# A nanobody against the CUB domain of a chicken astacin-like metalloendopeptidase

The nanobody covers a patch of strands and an adjoining loop on the CUB domain of an astacin-like metalloendopeptidase from Gallus gallus. The strands present mostly aliphatic side chains along with an arginine, while the loop is more polar, rich in serine and bearing a tyrosine.

Target sequence: CSTIIDAAFGSLKSANYPRNYSDNTNCVWLIRTRSRKISLHFRAFELRTTRGCQGDYVKVYDGSSKYSTVLMDKTCGSQIPTDVVSSSNLMLIEFVTDGADTASGFQATFTSA

Starting nanobody: EVQLVESGGGLVQPGGSLRLSCAASGFTLGRYDMSWVRQAPGKGLEWIGRIFVVGLLDYNPSLKSLVTISRDNSKNTLYLQMNSLRAEDTATYYCARNDNNSDLMEYWGQGTTVTVSS

Structure prediction before any mutation:
């Protein structure tokens, strides 16, 4: 469920969306555009709510690494997050789930800004 | 001090296979994107591919069918598996540590030489 997306625009979603995502998942998407900032827009977002989002979460980084600047910290629940904009042509999206109950997941689109 | 030491080069017959190793010291290999690069005699540098911190692999499209990059974080070692080697694959092979926020390769090894000859 991990991949590099080389495109000026596109979409990504949790596996099975709109059906429930799987437990024990660790997926990453690296969006890479030619030279422009990336704007990520969530169209749907429903992850199981846990304390501090320590169970199921989406996290977004400004770069290609989990050591890059965090653009959106661990996020869960049913509130659709606001748009996320990178500072460069790279954005890493991390989707992690634990062994507990799941929900319908998320769907997002991105464009080159 | 950051050091990268390549090994596993040598003479191999056409059609053969070879696995190169890159032993890292002075840093934790799995915390950096890592690249393989080669230089044929009298030619410029040719980027082979990269393994990202998160484990994604990015290959030069012209070499993708020839090579596989892997790492063993417990041994702090990067690998390059090469198959179906041809004379044109004769080169010095280098590993390099990338800057985590760019494509720049900051630290390089001394290289290991691969010769493909009958």
């Amino acid at each position: 469920c991990s991949t590099i997306i080389d495109a000026a625009f596109g979409s990504l979603k949790s596996a099975n969306y709109p059906r429930n995502y799987s437990d024990n998942t660790n997926c990453v998407w690296l969006i890479r555009t030619r030279s422009r900032k990336i704007s990520l827009h969530f169209r749907a977002f429903e992850l199981r709510t846990t304390r501090g989002c320590q169970g199921d979460y989406v996290k977004v980084y400004d770069g290609s690494s989990k050591y890059s600047t965090v653009l959106m910290d661990k996020t869960c629940g049913s509130q659709i997050p606001t748009d996320v904009v990178s500072s460069s042509n790279l954005m890493l999206i991390e989707f992690v789930t634990d062994g507990a109950d799941t929900a319908s997941g998320f769907q997002a689109t991105f464009t080159s800004a | 001090e950051v050091q990268l030491v390549e090994s596993g080069g040598g003479l191999v017959q056409p059609g053969g296979s070879l696995r190169l190793s890159c032993a890292a010291s002075g840093f934790t290999l799995g915390r950096y994107d890592m690249s393989w690069v080669r230089q044929a005699p009298g030619k410029g540098l040719e980027w082979i591919g990269r393994i990202f911190v998160v484990g994604l692999l990015d290959y030069n499209p012209s070499l993708k069918s020839l090579v596989t990059i892997s790492r063993d974080n417990s041994k702090n070692t990067l690998y390059l598996q090469m198959n179906s080697l041809r004379a044109e694959d004769t080169a010095t092979y280098y590993c390099a540590r990338n800057d985590n926020n760019s494509d720049l390769m900051e630290y390089w090894g001394q290289g290991t030489t691969v010769t493909v000859s009958s």

Every structure here is predicted, and each judgment about binding is computed from those models rather than measured. Residues are numbered sequentially along each chain, without an antibody numbering scheme.

In the starting model, most contacts come from CDR2, the second of the binder's three recognition loops. Its Phe52, Val54 and Leu56 cover the target's strands, and its Asp58 forms a salt bridge with target Arg32. Binder Val53 and the CDR1 residue Arg31 rest against target Tyr67, while binder Asp33 hydrogen-bonds to target Ser64. Each variant is made from the running best and compared with it.

## CDR2 over the aliphatic patch

V54Y, in CDR2, gives a predicted loss. The binder's valine sits against target Val28, Lys66 and Leu92, whereas the tyrosine variant cannot be placed on the target with confidence. A long aromatic side chain may be too much for a site that accommodates a compact, branched one.

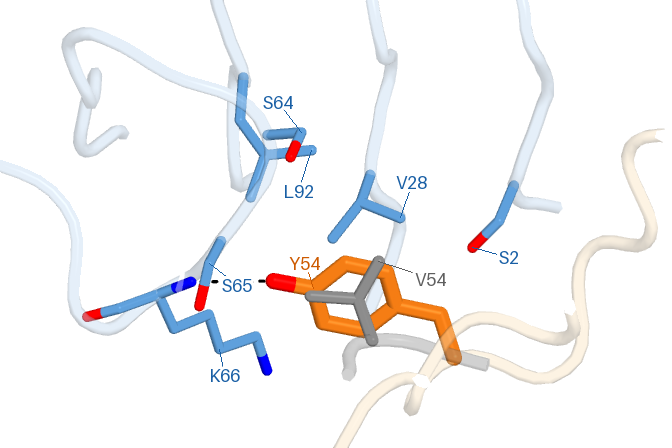
V54Y is shown with the old side chain in gray, the new one in orange and target residues, including Val28, Lys66 and Leu92, in blue. Dashes in these pictures mark polar contacts in a single prediction; the text counts only contacts that most of the models share.

The paired CDR2 change V53I/L56V ranks lower than the starting design. Binder Val53 originally touches target Tyr67, and binder Leu56 spans target Ser2, Thr3, Ile4 and Val28; afterwards the binding arrangement is uncertain. Both changes preserve hydrophobic character, which suggests a problem of shape, although this variant cannot separate their effects.

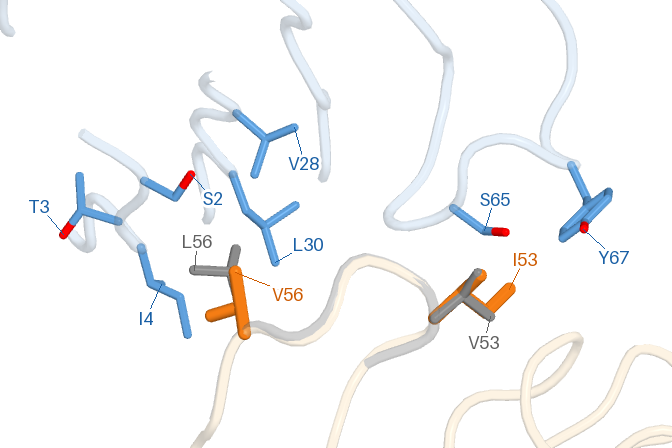
V53I/L56V is laid onto the earlier design's pose, near target Ser2, Thr3, Ile4, Val28 and Tyr67.

With F52I, the modelled interface deteriorates. Binder Phe52 links the two parts of the site, touching target Ile4 and Leu30 on the strands and Ser64 in the loop. The isoleucine variant has no dependable placement, perhaps because a smaller, branched side chain cannot supply the ring's broad face. The starting design remains the running best.

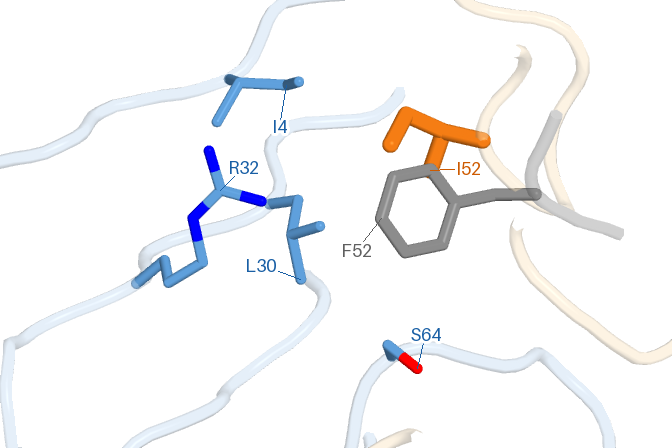
F52I appears with target Ile4, Leu30, Arg32 and Ser64.

## CDR3 away from the contact surface

L104E, in CDR3, is expected to enhance affinity. Neither the leucine nor the glutamate holds a consistent contact with the target, so the contacts do not explain the gain. Glutamate generally suits a water-exposed position better than leucine, but that is only a possible reason here. L104E is carried forward in the new running best.

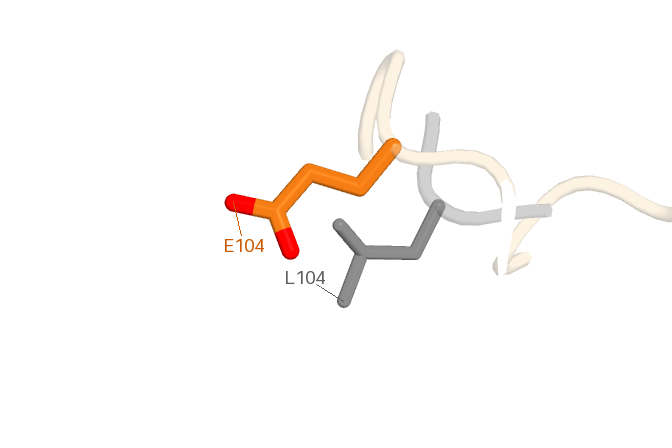
L104E is shown with no target residue near enough to draw.

## Beside the target's loop tyrosine

V53I, now without a partner change, makes the modelled interaction weaker. In the running best, binder Val53 touches target Ser65 and Tyr67, and isoleucine keeps only the tyrosine contact. Elsewhere, binder Leu56 gains a contact with target Leu30, but binder Asp33 loses its hydrogen bond to target Ser64. The extra carbon seems to shift how the nanobody sits, at the expense of its fit to the loop.

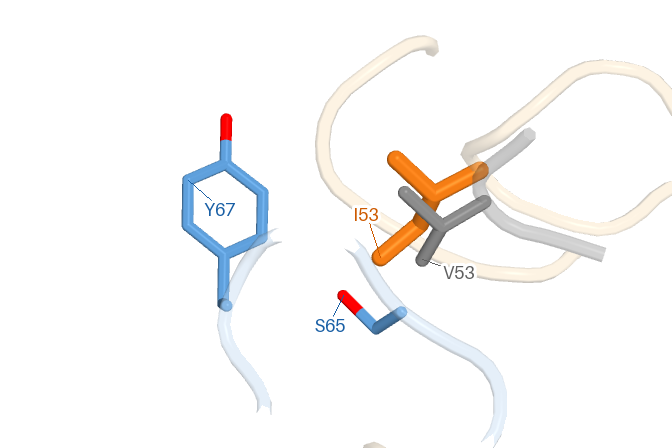
V53I is drawn beside target Ser65 and Tyr67.

## The charges around target Arg32

R50M, in CDR2, brings a large predicted loss. Binder Arg50 lies close to target Arg32, so a neutral replacement might be expected to relieve repulsion. Yet with methionine the model no longer settles on a convincing complex. The contacts do not explain this, though the arginine might help organize the binder's own acidic side chains.

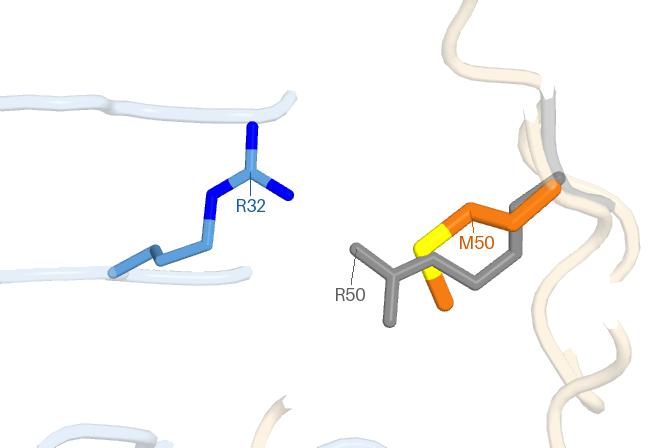
R50M is shown next to target Arg32.

D58Q, also in CDR2, ranks far lower than the running best. Binder Asp58 supplies the salt bridge to target Arg32, and the glutamine variant has no reliable docking position. Glutamine can form hydrogen bonds but is longer and uncharged, so losing the charge pair is a plausible cause.

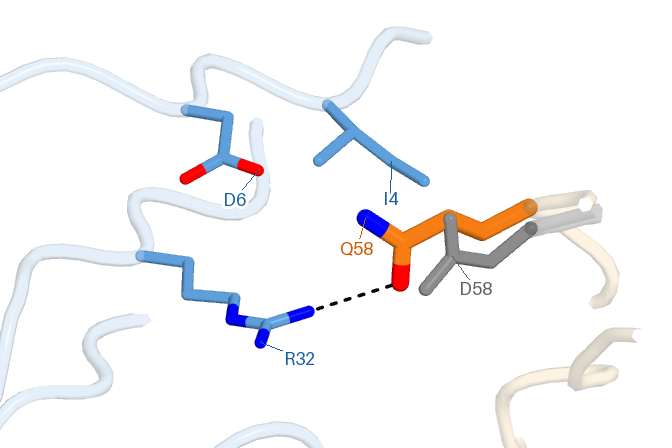
D58Q appears with target Ile4, Asp6 and Arg32.

## Along the target's serine-rich loop

R31G/F52Y, spanning CDR1 and CDR2, is expected to reduce affinity. Binder Arg31 lies against target Tyr67, which the glycine only grazes. Binder Tyr52 retains the phenylalanine's contacts with target Ile4, Leu30 and Ser64 and adds a hydrogen bond to target Arg32. Lost packing in CDR1 may outweigh that bond, or the new hydroxyl may carry its own cost; neither change is tested alone.

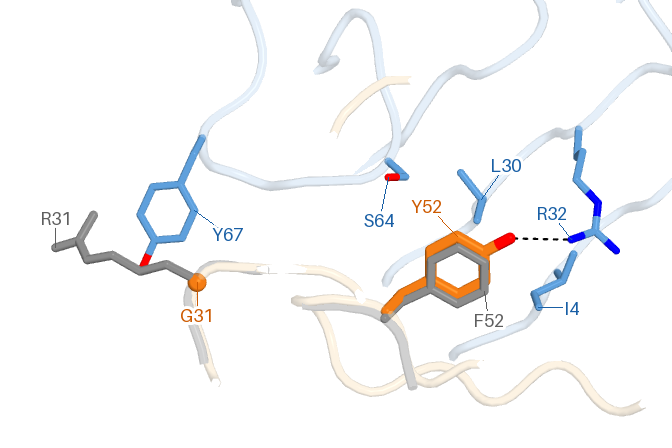
R31G/F52Y is drawn with target Ile4, Leu30, Arg32, Ser64 and Tyr67.

N100S, in CDR3, leaves the ranking essentially unchanged. Neither asparagine nor serine engages the target in a sustained way, which fits a neutral exchange of small polar side chains. The change is not kept, and the running best still carries only L104E.

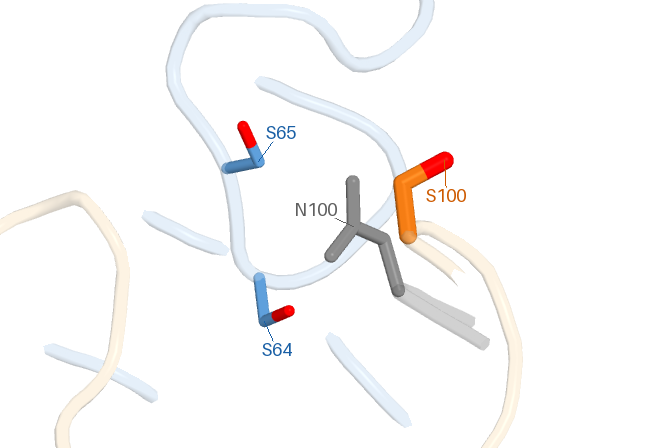
N100S is shown near target Ser64 and Ser65.

## CDR2 against the strands

With F52H, the modelled interaction gets much weaker. The binder's phenylalanine contacts target Ile4, Leu30 and Ser64, while the histidine variant cannot be positioned reliably. Histidine keeps a flat ring, but a smaller and more polar one. Taken with F52I, this suggests that the site favors aromatic shape and hydrophobicity together.

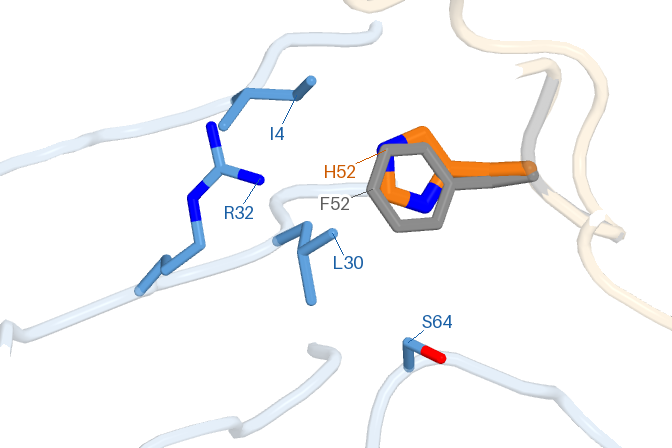
F52H is overlaid on the earlier design's pose, with target Ile4, Leu30, Arg32 and Ser64.

R50W causes the modelled interface to deteriorate sharply. Tryptophan removes the binder's positive charge near target Arg32, but no well-defined complex results. Bulk alone is an unlikely explanation, since flexible methionine also fares badly. Both replacements seem to remove something arginine provides that its target contacts do not reveal.

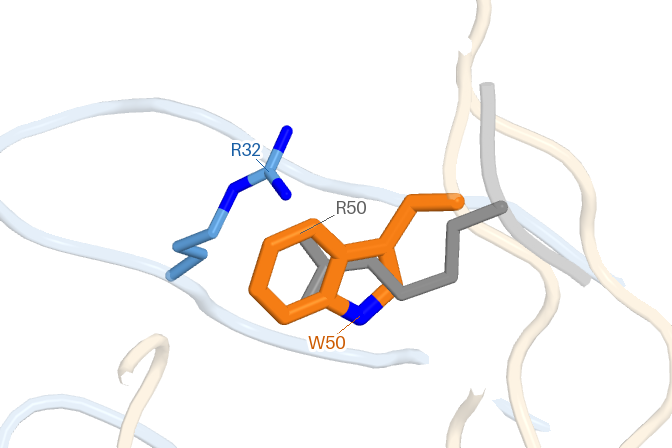
R50W appears beside target Arg32.

V54Q is expected to reduce affinity greatly. The binder valine's contacts with target Val28, Lys66 and Leu92 give way to an uncertain arrangement. Glutamine, like tyrosine earlier, is both longer and more polar than valine, so either property could make it a poor match for this largely aliphatic spot.

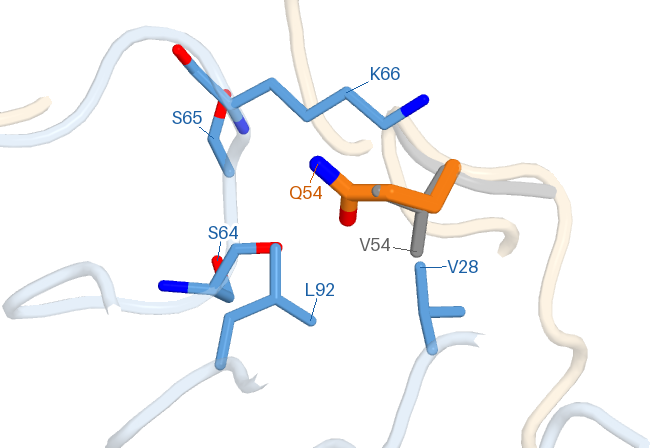
V54Q is laid onto the earlier design's pose, near target Val28, Lys66 and Leu92.

## CDR3 and the target's polar loop

N101D/D103P, in CDR3, yields a predicted gain. Binder Asn101 only brushes target Asp62, Gly63, Ser64, Ser68 and Leu90. Aspartate settles against target Gly63 and forms hydrogen bonds with the backbone of Ser64 and the side chains of Ser64 and Ser68. A carboxylate is well suited to accepting bonds from such a cluster of backbone NH and hydroxyl groups.

Binder position 103 has no persistent target contact as either aspartate or proline, though proline could stiffen CDR3. The new bonds offer a likely explanation, but the credit belongs to the pair. Both changes join L104E in the running best.

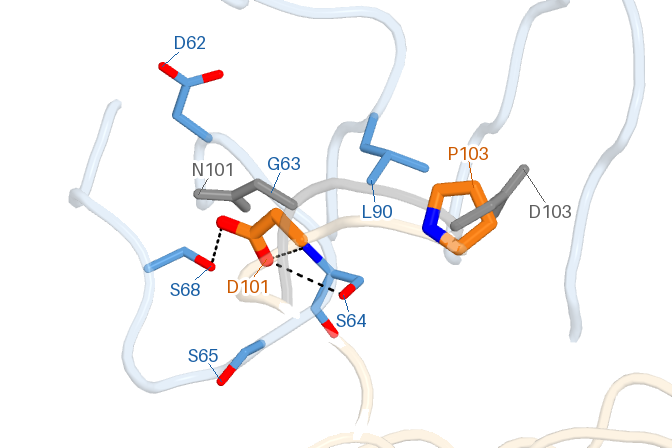
N101D/D103P is drawn with target Asp62, Gly63, Ser64, Ser65, Ser68 and Leu90.

With D99Y, another CDR3 change, the modelled interface improves. Neither side chain makes a lasting contact with the target, leaving the gain without a direct explanation. An effect on the shape or local charge of CDR3 is conceivable. D99Y is carried forward.

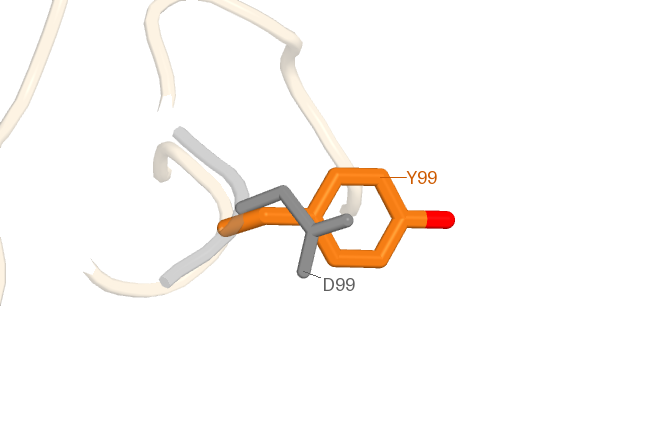
D99Y is shown without target residues, as none lies close enough.

## Polar contacts across the site

R31P/D58A, in CDR1 and CDR2, ranks far below the running best. Beforehand, binder Arg31 rests on target Tyr67, and binder Asp58 touches target Ile4 while pairing with target Arg32. The variant's placement is unresolved. Alanine cannot make the salt bridge, and the result echoes D58Q, but proline may also disturb CDR1, so the loss cannot be assigned to one change.

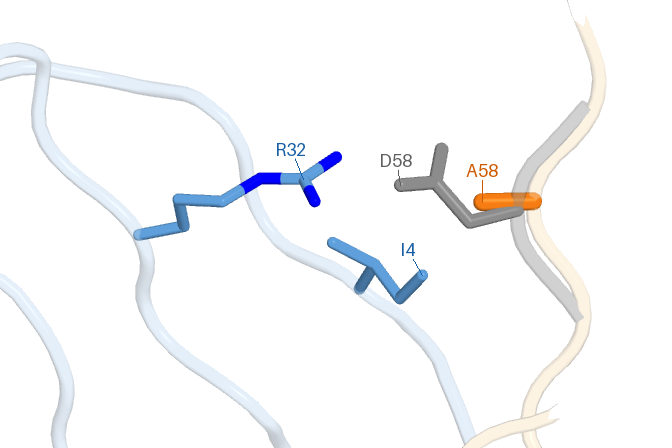
D58A is overlaid on the earlier design's pose, with target Ile4 and Arg32.

D101Y, in CDR3, produces a large predicted loss. Binder Asp101 fits against target Gly63 and bonds to target Ser64 and Ser68, whereas the tyrosine variant gives no trustworthy binding geometry. A bulky ring with one hydroxyl probably cannot reproduce the compact carboxylate's network. This single change supports a role for Asp101, and the running best keeps it.

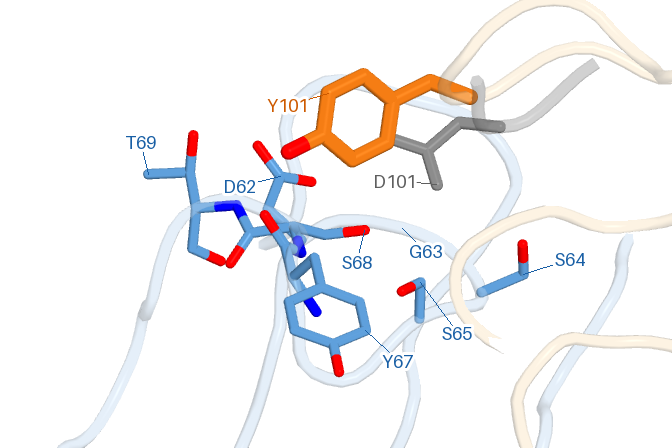
D101Y is laid onto the earlier design's pose, near target Gly63, Ser64, Tyr67 and Ser68.

## The whole interface

The best design overall carries D99Y/N101D/D103P/L104E, all in CDR3. It ranks far higher than the start, and its interface is predicted with confidence.

Final nanobody: EVQLVESGGGLVQPGGSLRLSCAASGFTLGRYDMSWVRQAPGKGLEWIGRIFVVGLLDYNPSLKSLVTISRDNSKNTLYLQMNSLRAEDTATYYCARNYNDSPEMEYWGQGTTVTVSS

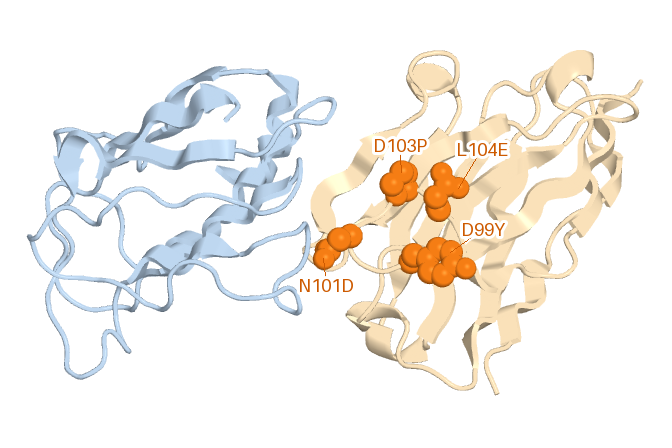
The final complex has the target in pale blue and the binder in pale orange, with side chains that differ from the start as orange spheres.

Over the target's strands, the predictions favor a closely fitted hydrophobic CDR2, with a nonpolar aromatic ring at Phe52, a compact Val54 and the original Leu56, whose replacement is tested only in a pair. Near target Arg32, they favor an acidic binder Asp58 and, despite the like charge, binder Arg50.

Along the target's loop, the models favor binder Arg31 and Val53 against target Tyr67, with the short carboxylates of binder Asp33 and Asp101 accepting hydrogen bonds from the target's serines. Binder Tyr99 and Glu104 are preferred for reasons the contacts leave open, and Pro103 accompanies Asp101. The predictions argue against enlarging either CDR2 valine, putting isoleucine or histidine at binder position 52, replacing Arg50 with a hydrophobic residue, or giving up the carboxylates at positions 58 and 101.